Engineer: The target is a DUF4440 domain-containing protein from Betaproteobacteria.

Target sequence: MPMNLDPDLTAAVRHLIDSGCHYRMEALAACYAPDLRIVMVSENGETLTFDYAQNLAFFQSLKDAGAAPLNTAVIFNHAEAHEGIGYVSATRRMDLGQGEKRIVFTLMLRHDGARWQVFREHAVITGAASLLSKGNP

Starting minibinder: SESAYLSPFILENILAMIARGAKNKRKEGDPTSEEADAAATPIVRHLFKYYSSDVSVEEAIEMAKKKIQ

Co-folded model of the target and the binder:
Amino acid sequence: MPMNLDPDLTAAVRHLIDSGCHYRMEALAACYAPDLRIVMVSENGETLTFDYAQNLAFFQSLKDAGAAPLNTAVIFNHAEAHEGIGYVSATRRMDLGQGEKRIVFTLMLRHDGARWQVFREHAVITGAASLLSKGNP
Amino acid sequence: SESAYLSPFILENILAMIARGAKNKRKEGDPTSEEADAAATPIVRHLFKYYSSDVSVEEAIEMAKKKIQ
Repeated sequence: MPMNLDPDLTAAVRHLIDSGCHYRMEALAACYAPDLRIVMVSENGETLTFDYAQNLAFFQSLKDAGAAPLNTAVIFNHAEAHEGIGYVSATRRMDLGQGEKRIVFTLMLRHDGARWQVFREHAVITGAASLLSKGNP
Repeated sequence: SESAYLSPFILENILAMIARGAKNKRKEGDPTSEEADAAATPIVRHLFKYYSSDVSVEEAIEMAKKKIQ
């Protein structure tokens, strides 16, 4: 049986995804807390750690470059809220310039009384695993 | 406030995304070197205000230009 997904958390994360994928910078900025810390793990094991301003600068650079909207499709693996803290696991597929990759996002959100904002994110690029699930080469 | 370090692998991925966006702005034909430079330079310089790398901003601009062309 699939677990119940907290609907307020999944709606907040869908709003974040839509805002980022379409480079709606004001909306995107409101989806993150000022103390944001992101760790991204590349498929070769290297990491990038960045904060609120660096995250927004990255999306702004894509907007200024004229990048096409990113893939908004998302599969929620988990969405649980407890005492104003949210925990979301989501799987996405995005082309980051080197072909489509599968990325697992773990998000921690904080509710400030008005909205959910992400304050911690782990993103793990797992593209190699999807190729092994096909069976034949 | 501190710069986030971009490894060569991560930098390559980011520059590929930037270059792909710049290509999407063009409707027809391959860009000239001047057109590629005009597209890449302001974006890469802005990005390097927040990120650092083993390569210079000038080297990163050239990498992006080659990906646009």

Analyst: Every structure and outcome here comes from prediction, not from measured binding.

Engineer: The first candidate is F9Y, in the binder's first helix, where phenylalanine rests against target S42, E43 and N44. How does it fare?

Analyst: It comes out ahead in the prediction and is kept. Tyrosine still touches S42 and N44 and forms a hydrogen bond to E43, the likely source of the gain. Binder I18 also meets target A65.

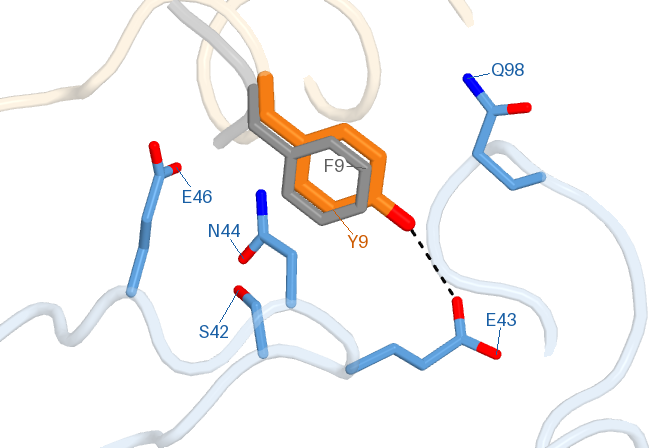
F9Y, with the old side chain gray, the new one orange, and target S42, E43, N44, E46 and Q98 blue. The close-ups each come from a single predicted structure, whose polar contacts are dashed; the text counts only contacts that most of the models share.

Engineer: What about P42K? That proline, in the second helix, has no consistent target contact.

Analyst: It falls far behind the best design so far and is dropped. The binder cannot be placed reliably, so no contacts explain why.

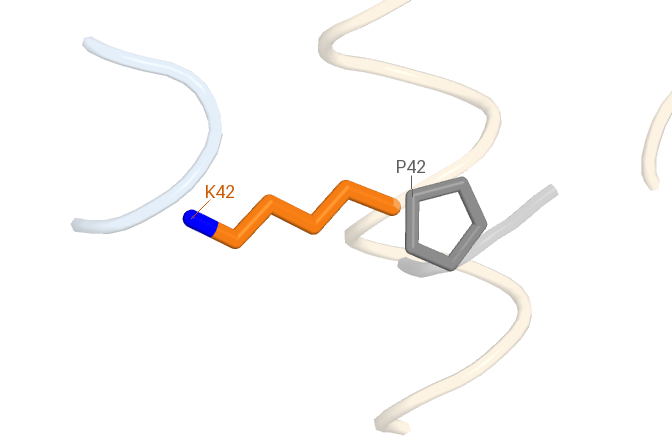
P42K, with no target residue near enough to draw.

Engineer: And G21A, K25M and D30L together? In the first helix, G21 grazes target A65, G66 and A67, while K25 touches A65 and G66 and hydrogen-bonds to the target's D64 backbone. Binder loop residue D30 has no regular partner.

Analyst: This candidate lands far behind, with no dependable placement. Methionine cannot make lysine's hydrogen bond, and alanine may crowd the target loop, but neither effect is isolated.

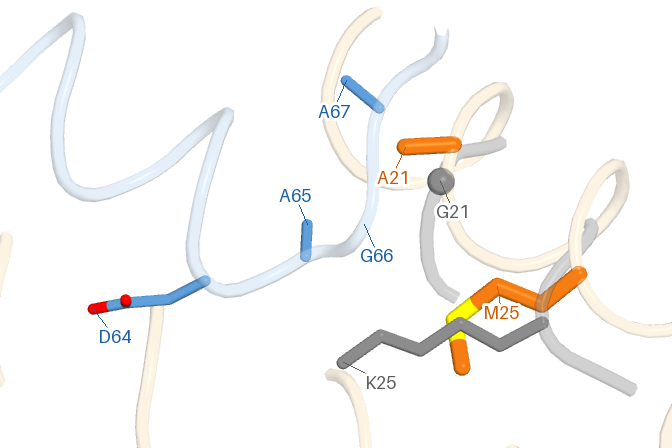
K25M and G21A beside target D64, A65, G66 and A67.

Engineer: A16N changes a first-helix alanine lying against target G97. What happens?

Analyst: It comes out ahead and carries forward. Asparagine keeps that contact and hydrogen-bonds to the G97 backbone, which probably helps, as glycine leaves its backbone accessible. Binder N13 also reaches G97, and Y9 adds packing against target E43 and Q98.

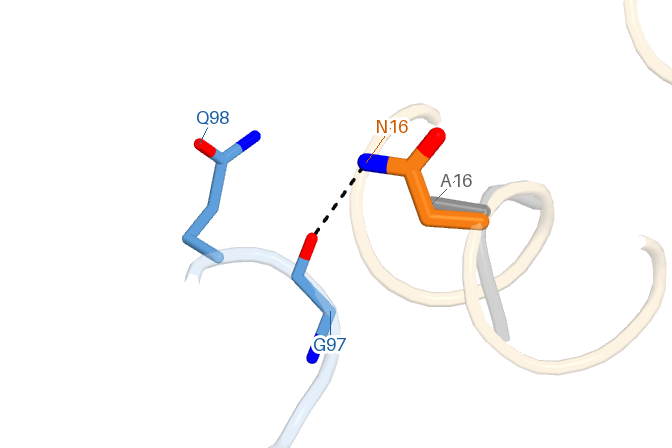
A16N with target G97 and Q98.

Engineer: How about I43A, where the second helix meets target S61, D64 and A65?

Analyst: The prediction puts it ahead, so it stays. Alanine retains those contacts, the backbones of binder A43 and L47 hydrogen-bond to S61, and binder H46 meets target A57 and Q60. The smaller side chain seems to let the helices settle closer.

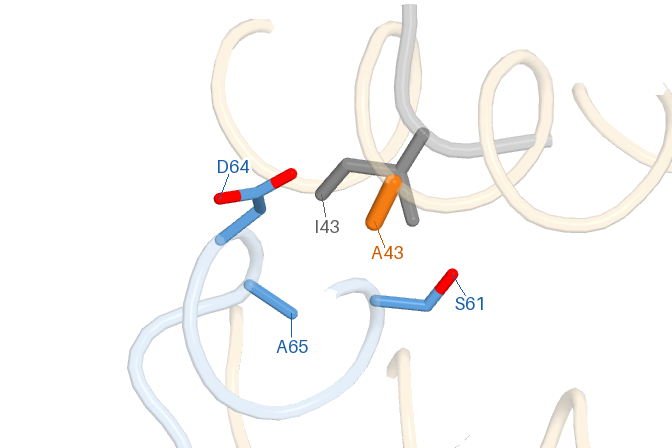
I43A facing target S61, D64 and A65.

Engineer: In the first helix, R20 lies against target D95, forming a salt bridge and a hydrogen bond to its backbone. What does R20K do?

Analyst: It comes out far behind. Lysine preserves only the salt bridge, though binder K25 gains contact with target G66. Charge alone appears insufficient: arginine's broad guanidinium group can pack and donate several hydrogen bonds at once.

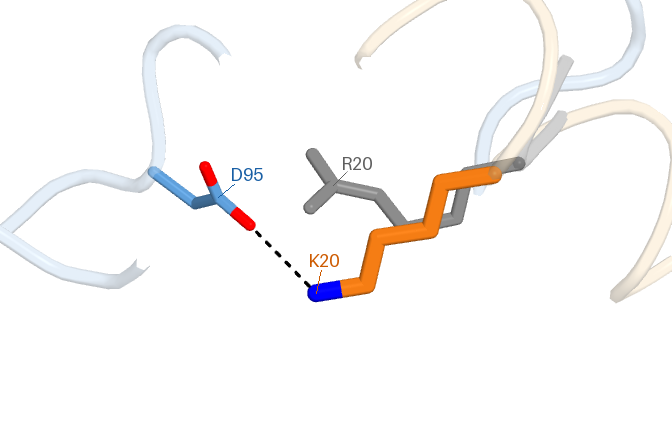
R20K with target D95.

Engineer: And Y9L? The tyrosine currently touches target S42, N44 and Q98 and hydrogen-bonds to E43.

Analyst: That falls behind, so tyrosine stays. Leucine only brushes target N44 and E46, and losing the hydrogen bond is a plausible cost.

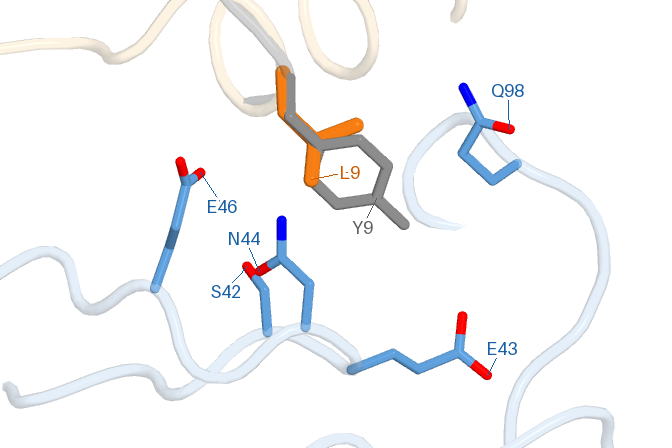
Y9L among target S42, E43, N44, E46 and Q98.

Engineer: L6S alters the binder's opening loop, where leucine sits against target L48. Where does it land?

Analyst: Far behind. Serine makes no lasting contact and the binder shifts, losing the hydrogen bond from its E2 backbone to target Q54 and the contacts of its A43 with target S61. The hydrophobic leucine pair probably anchors this end.

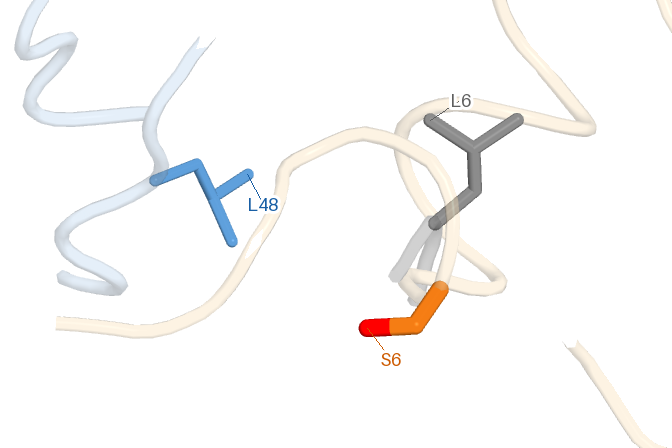
L6S beside target L48.

Engineer: What does P42K do on the present background? The proline still lacks a regular target partner.

Analyst: This time it comes out ahead and is kept. Lysine lies against target D64, where a positive charge may be welcome, although no salt bridge is predicted. A16N and I43A have arrived since the earlier attempt, and the neighboring I43A may have changed how this helix sits.

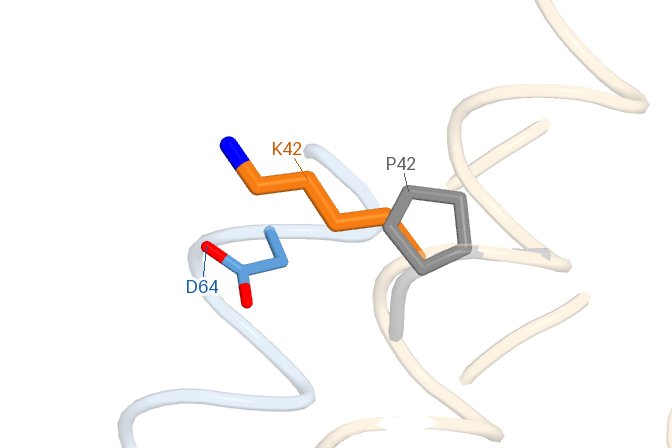
P42K beside target D64.

Engineer: What about G21V alone, at the glycine skimming target A65, G66 and A67?

Analyst: It ends up far behind. Valine packs against A65 and binder L47 gains target F58, but binder I18 and A22 lose their links to A65, and binder N24 its hydrogen bond to G66. Added bulk likely holds the backbones apart.

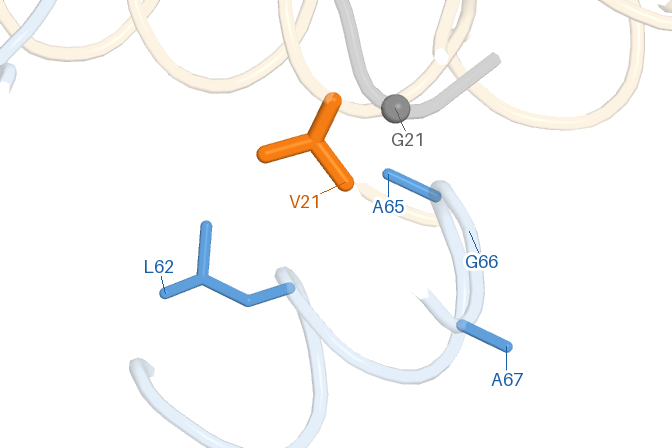
G21V with target L62, A65, G66 and A67.

Engineer: H46V replaces a second-helix histidine touching target A57 and Q60. What is the result?

Analyst: It comes out about level, and histidine stays. Valine touches both and adds target S61, while binder Y51 gains target L48. Losing the backbone hydrogen bonds from binder A43 and L47 to S61 may offset that.

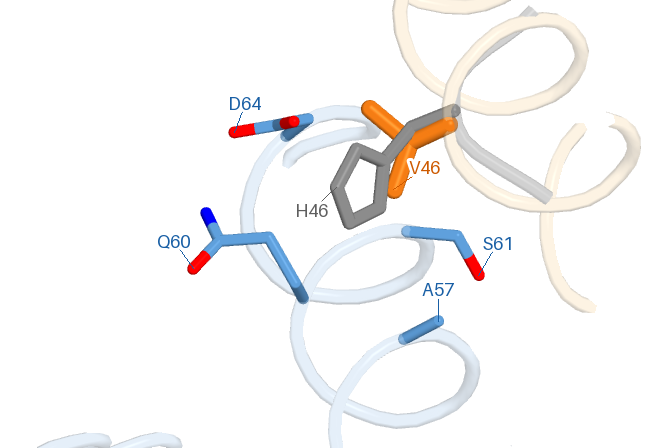
H46V facing target A57, Q60, S61 and D64.

Engineer: And A22E? This first-helix alanine shares a backbone-to-backbone hydrogen bond with target A65.

Analyst: The prediction places it behind. Glutamate only skims target A65 and G66, and that bond disappears. Binder N24, A39 and A43 also lose contacts with target G66, A65 and D64, respectively. A long, charged side chain probably fits this close approach poorly.

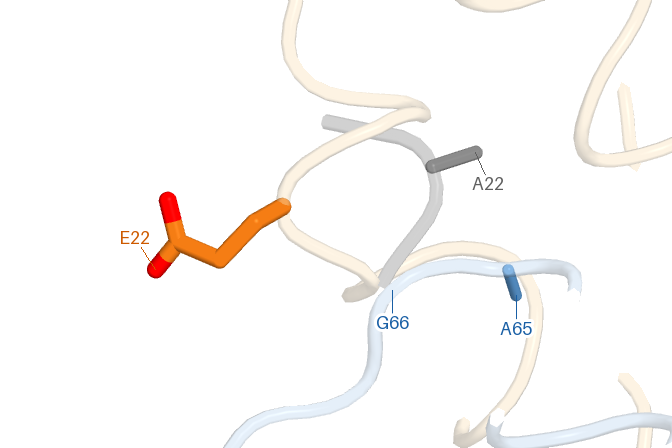
A22E near target A65 and G66, with the old binder overlaid on the new pose.

Engineer: How do S3K, E12D and P31Y fare together? Loop residue S3 grazes target T49 and Q54, first-helix E12 grazes target Q98, and loop residue P31 has no persistent contact.

Analyst: They come out ahead, and all carry forward. Their contacts are faint: K3 with target Q54, D12 with Q98, and Y31 with D64, A65 and G66. Binder K25 and Y51 gain packing, while N24 and Y50 lose hydrogen bonds. This does not clearly explain the gain, and no single edit can take credit.

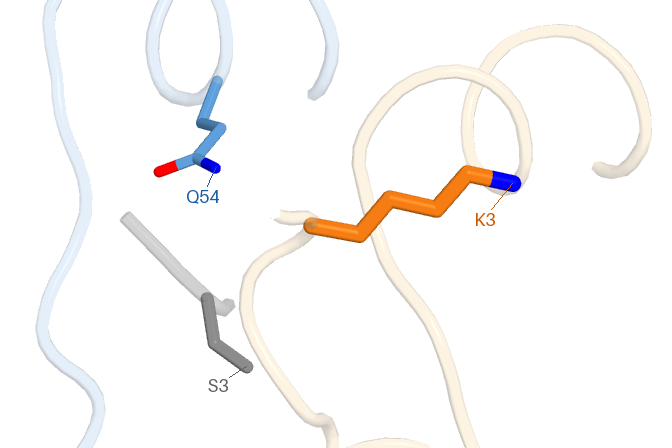
S3K near target Q54, with the old binder overlaid on the new pose.

Engineer: And D12H, Y31N and Y50N? Binder D12 and Y31 make those faint contacts, while second-helix Y50 covers target A53, Q54 and A57.

Analyst: The combination falls far behind. H12 still grazes target Q98, N31 loses contact, and N50 retains Q54 and A57 but not A53. Losing aromatic surface may be responsible, but the edits are not separated.

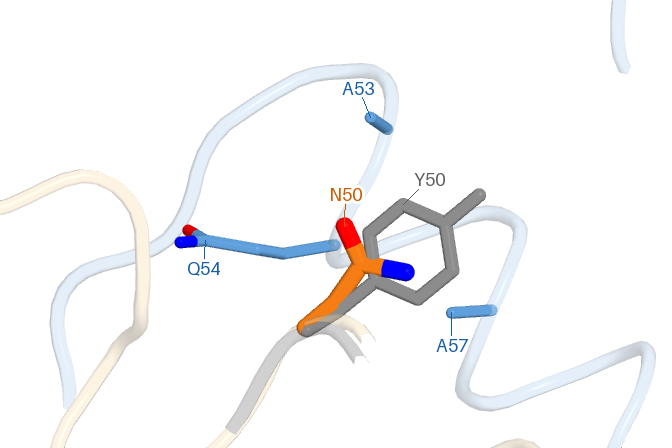
Y50N facing target A53, Q54 and A57.

Engineer: Y5A changes an opening-loop tyrosine that lightly touches target L48. How does it compare?

Analyst: It is roughly level and is not adopted. Alanine also brushes L48, though binder Y51 loses its contact there. The ring at position 5 seems to contribute little.

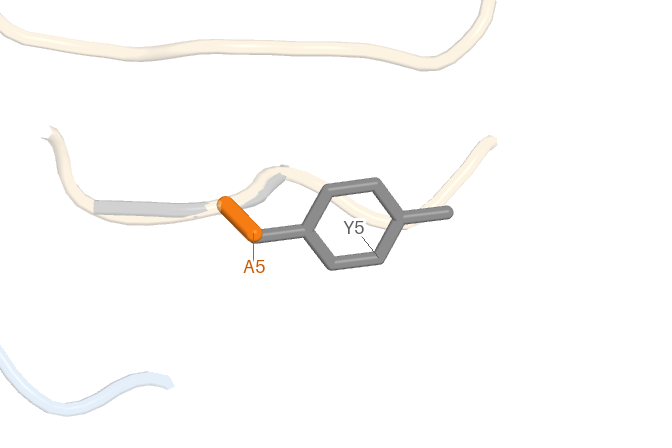
Y5A, with no target residue near enough to draw.

Engineer: What about K42Q, at the lysine resting against target D64?

Analyst: The prediction is essentially unchanged, so lysine stays. Glutamine also packs against D64, suggesting that reach matters more than charge on this background.

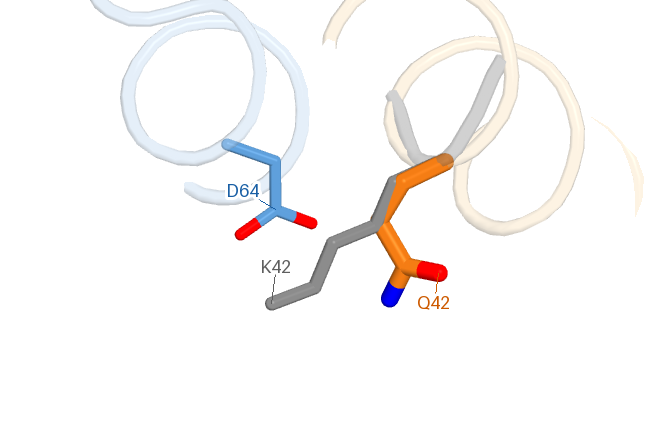
K42Q beside target D64.

Engineer: And Y9L on the best design so far, where tyrosine touches target S42, N44 and Q98?

Analyst: Now it comes out about level, and tyrosine remains. Leucine again only brushes target N44 and E46. Here tyrosine already lacks its hydrogen bond to target E43, which may explain why replacing it costs less than before.

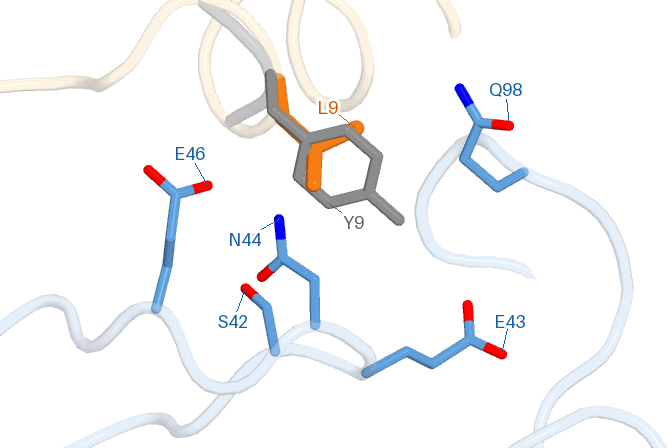
Y9L with target S42, E43, N44, E46 and Q98.

Engineer: Which design is best overall?

Analyst: The one carrying S3K, F9Y, E12D, A16N, P31Y, P42K and I43A. It comes out far ahead of the start, with a confidently predicted interface.

Its sequence: SEKAYLSPYILDNILNMIARGAKNKRKEGDYTSEEADAAATKAVRHLFKYYSSDVSVEEAIEMAKKKIQ

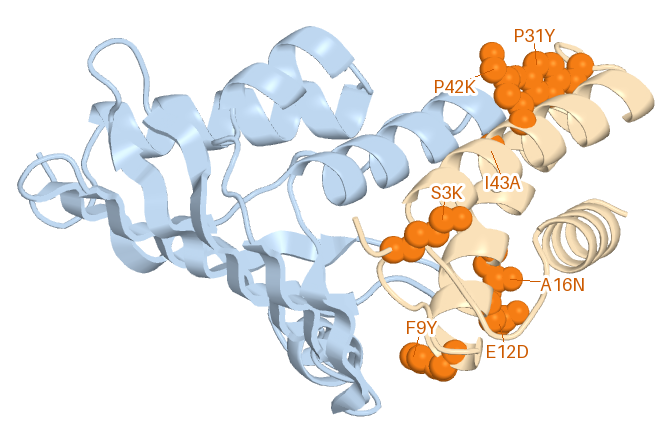
The final complex, with the target pale blue, the binder pale orange, and side chains that differ from the start as orange spheres.

Engineer: What does this target want from a binder?

Analyst: The predictions favor hydrophobic packing bordered by polar contacts. Binder L6 and I10 cover target L48, I14 and M17 meet target F58, and M17 also reaches target L62 and L96. Of these binder positions, only 6 is varied, and serine serves poorly there. Binder Y50 and Y51 pack around target Q54, though their individual contributions are untested.

Along the first helix, the predictions favor arginine at 20 for target D95, asparagine at 16 for the target's G97 backbone, and tyrosine at 9, chiefly when it can hydrogen-bond to target E43. Facing the target stretch from S61 to A67, they favor small residues: glycine at 21 and alanine at 22 and 43. Lysine or glutamine at 42 can then reach target D64.

They disfavor bulk at 21, glutamate at 22, and lysine in place of arginine at 20. They also caution against assuming that an edit behaves alike on every background, as P42K and Y9L show.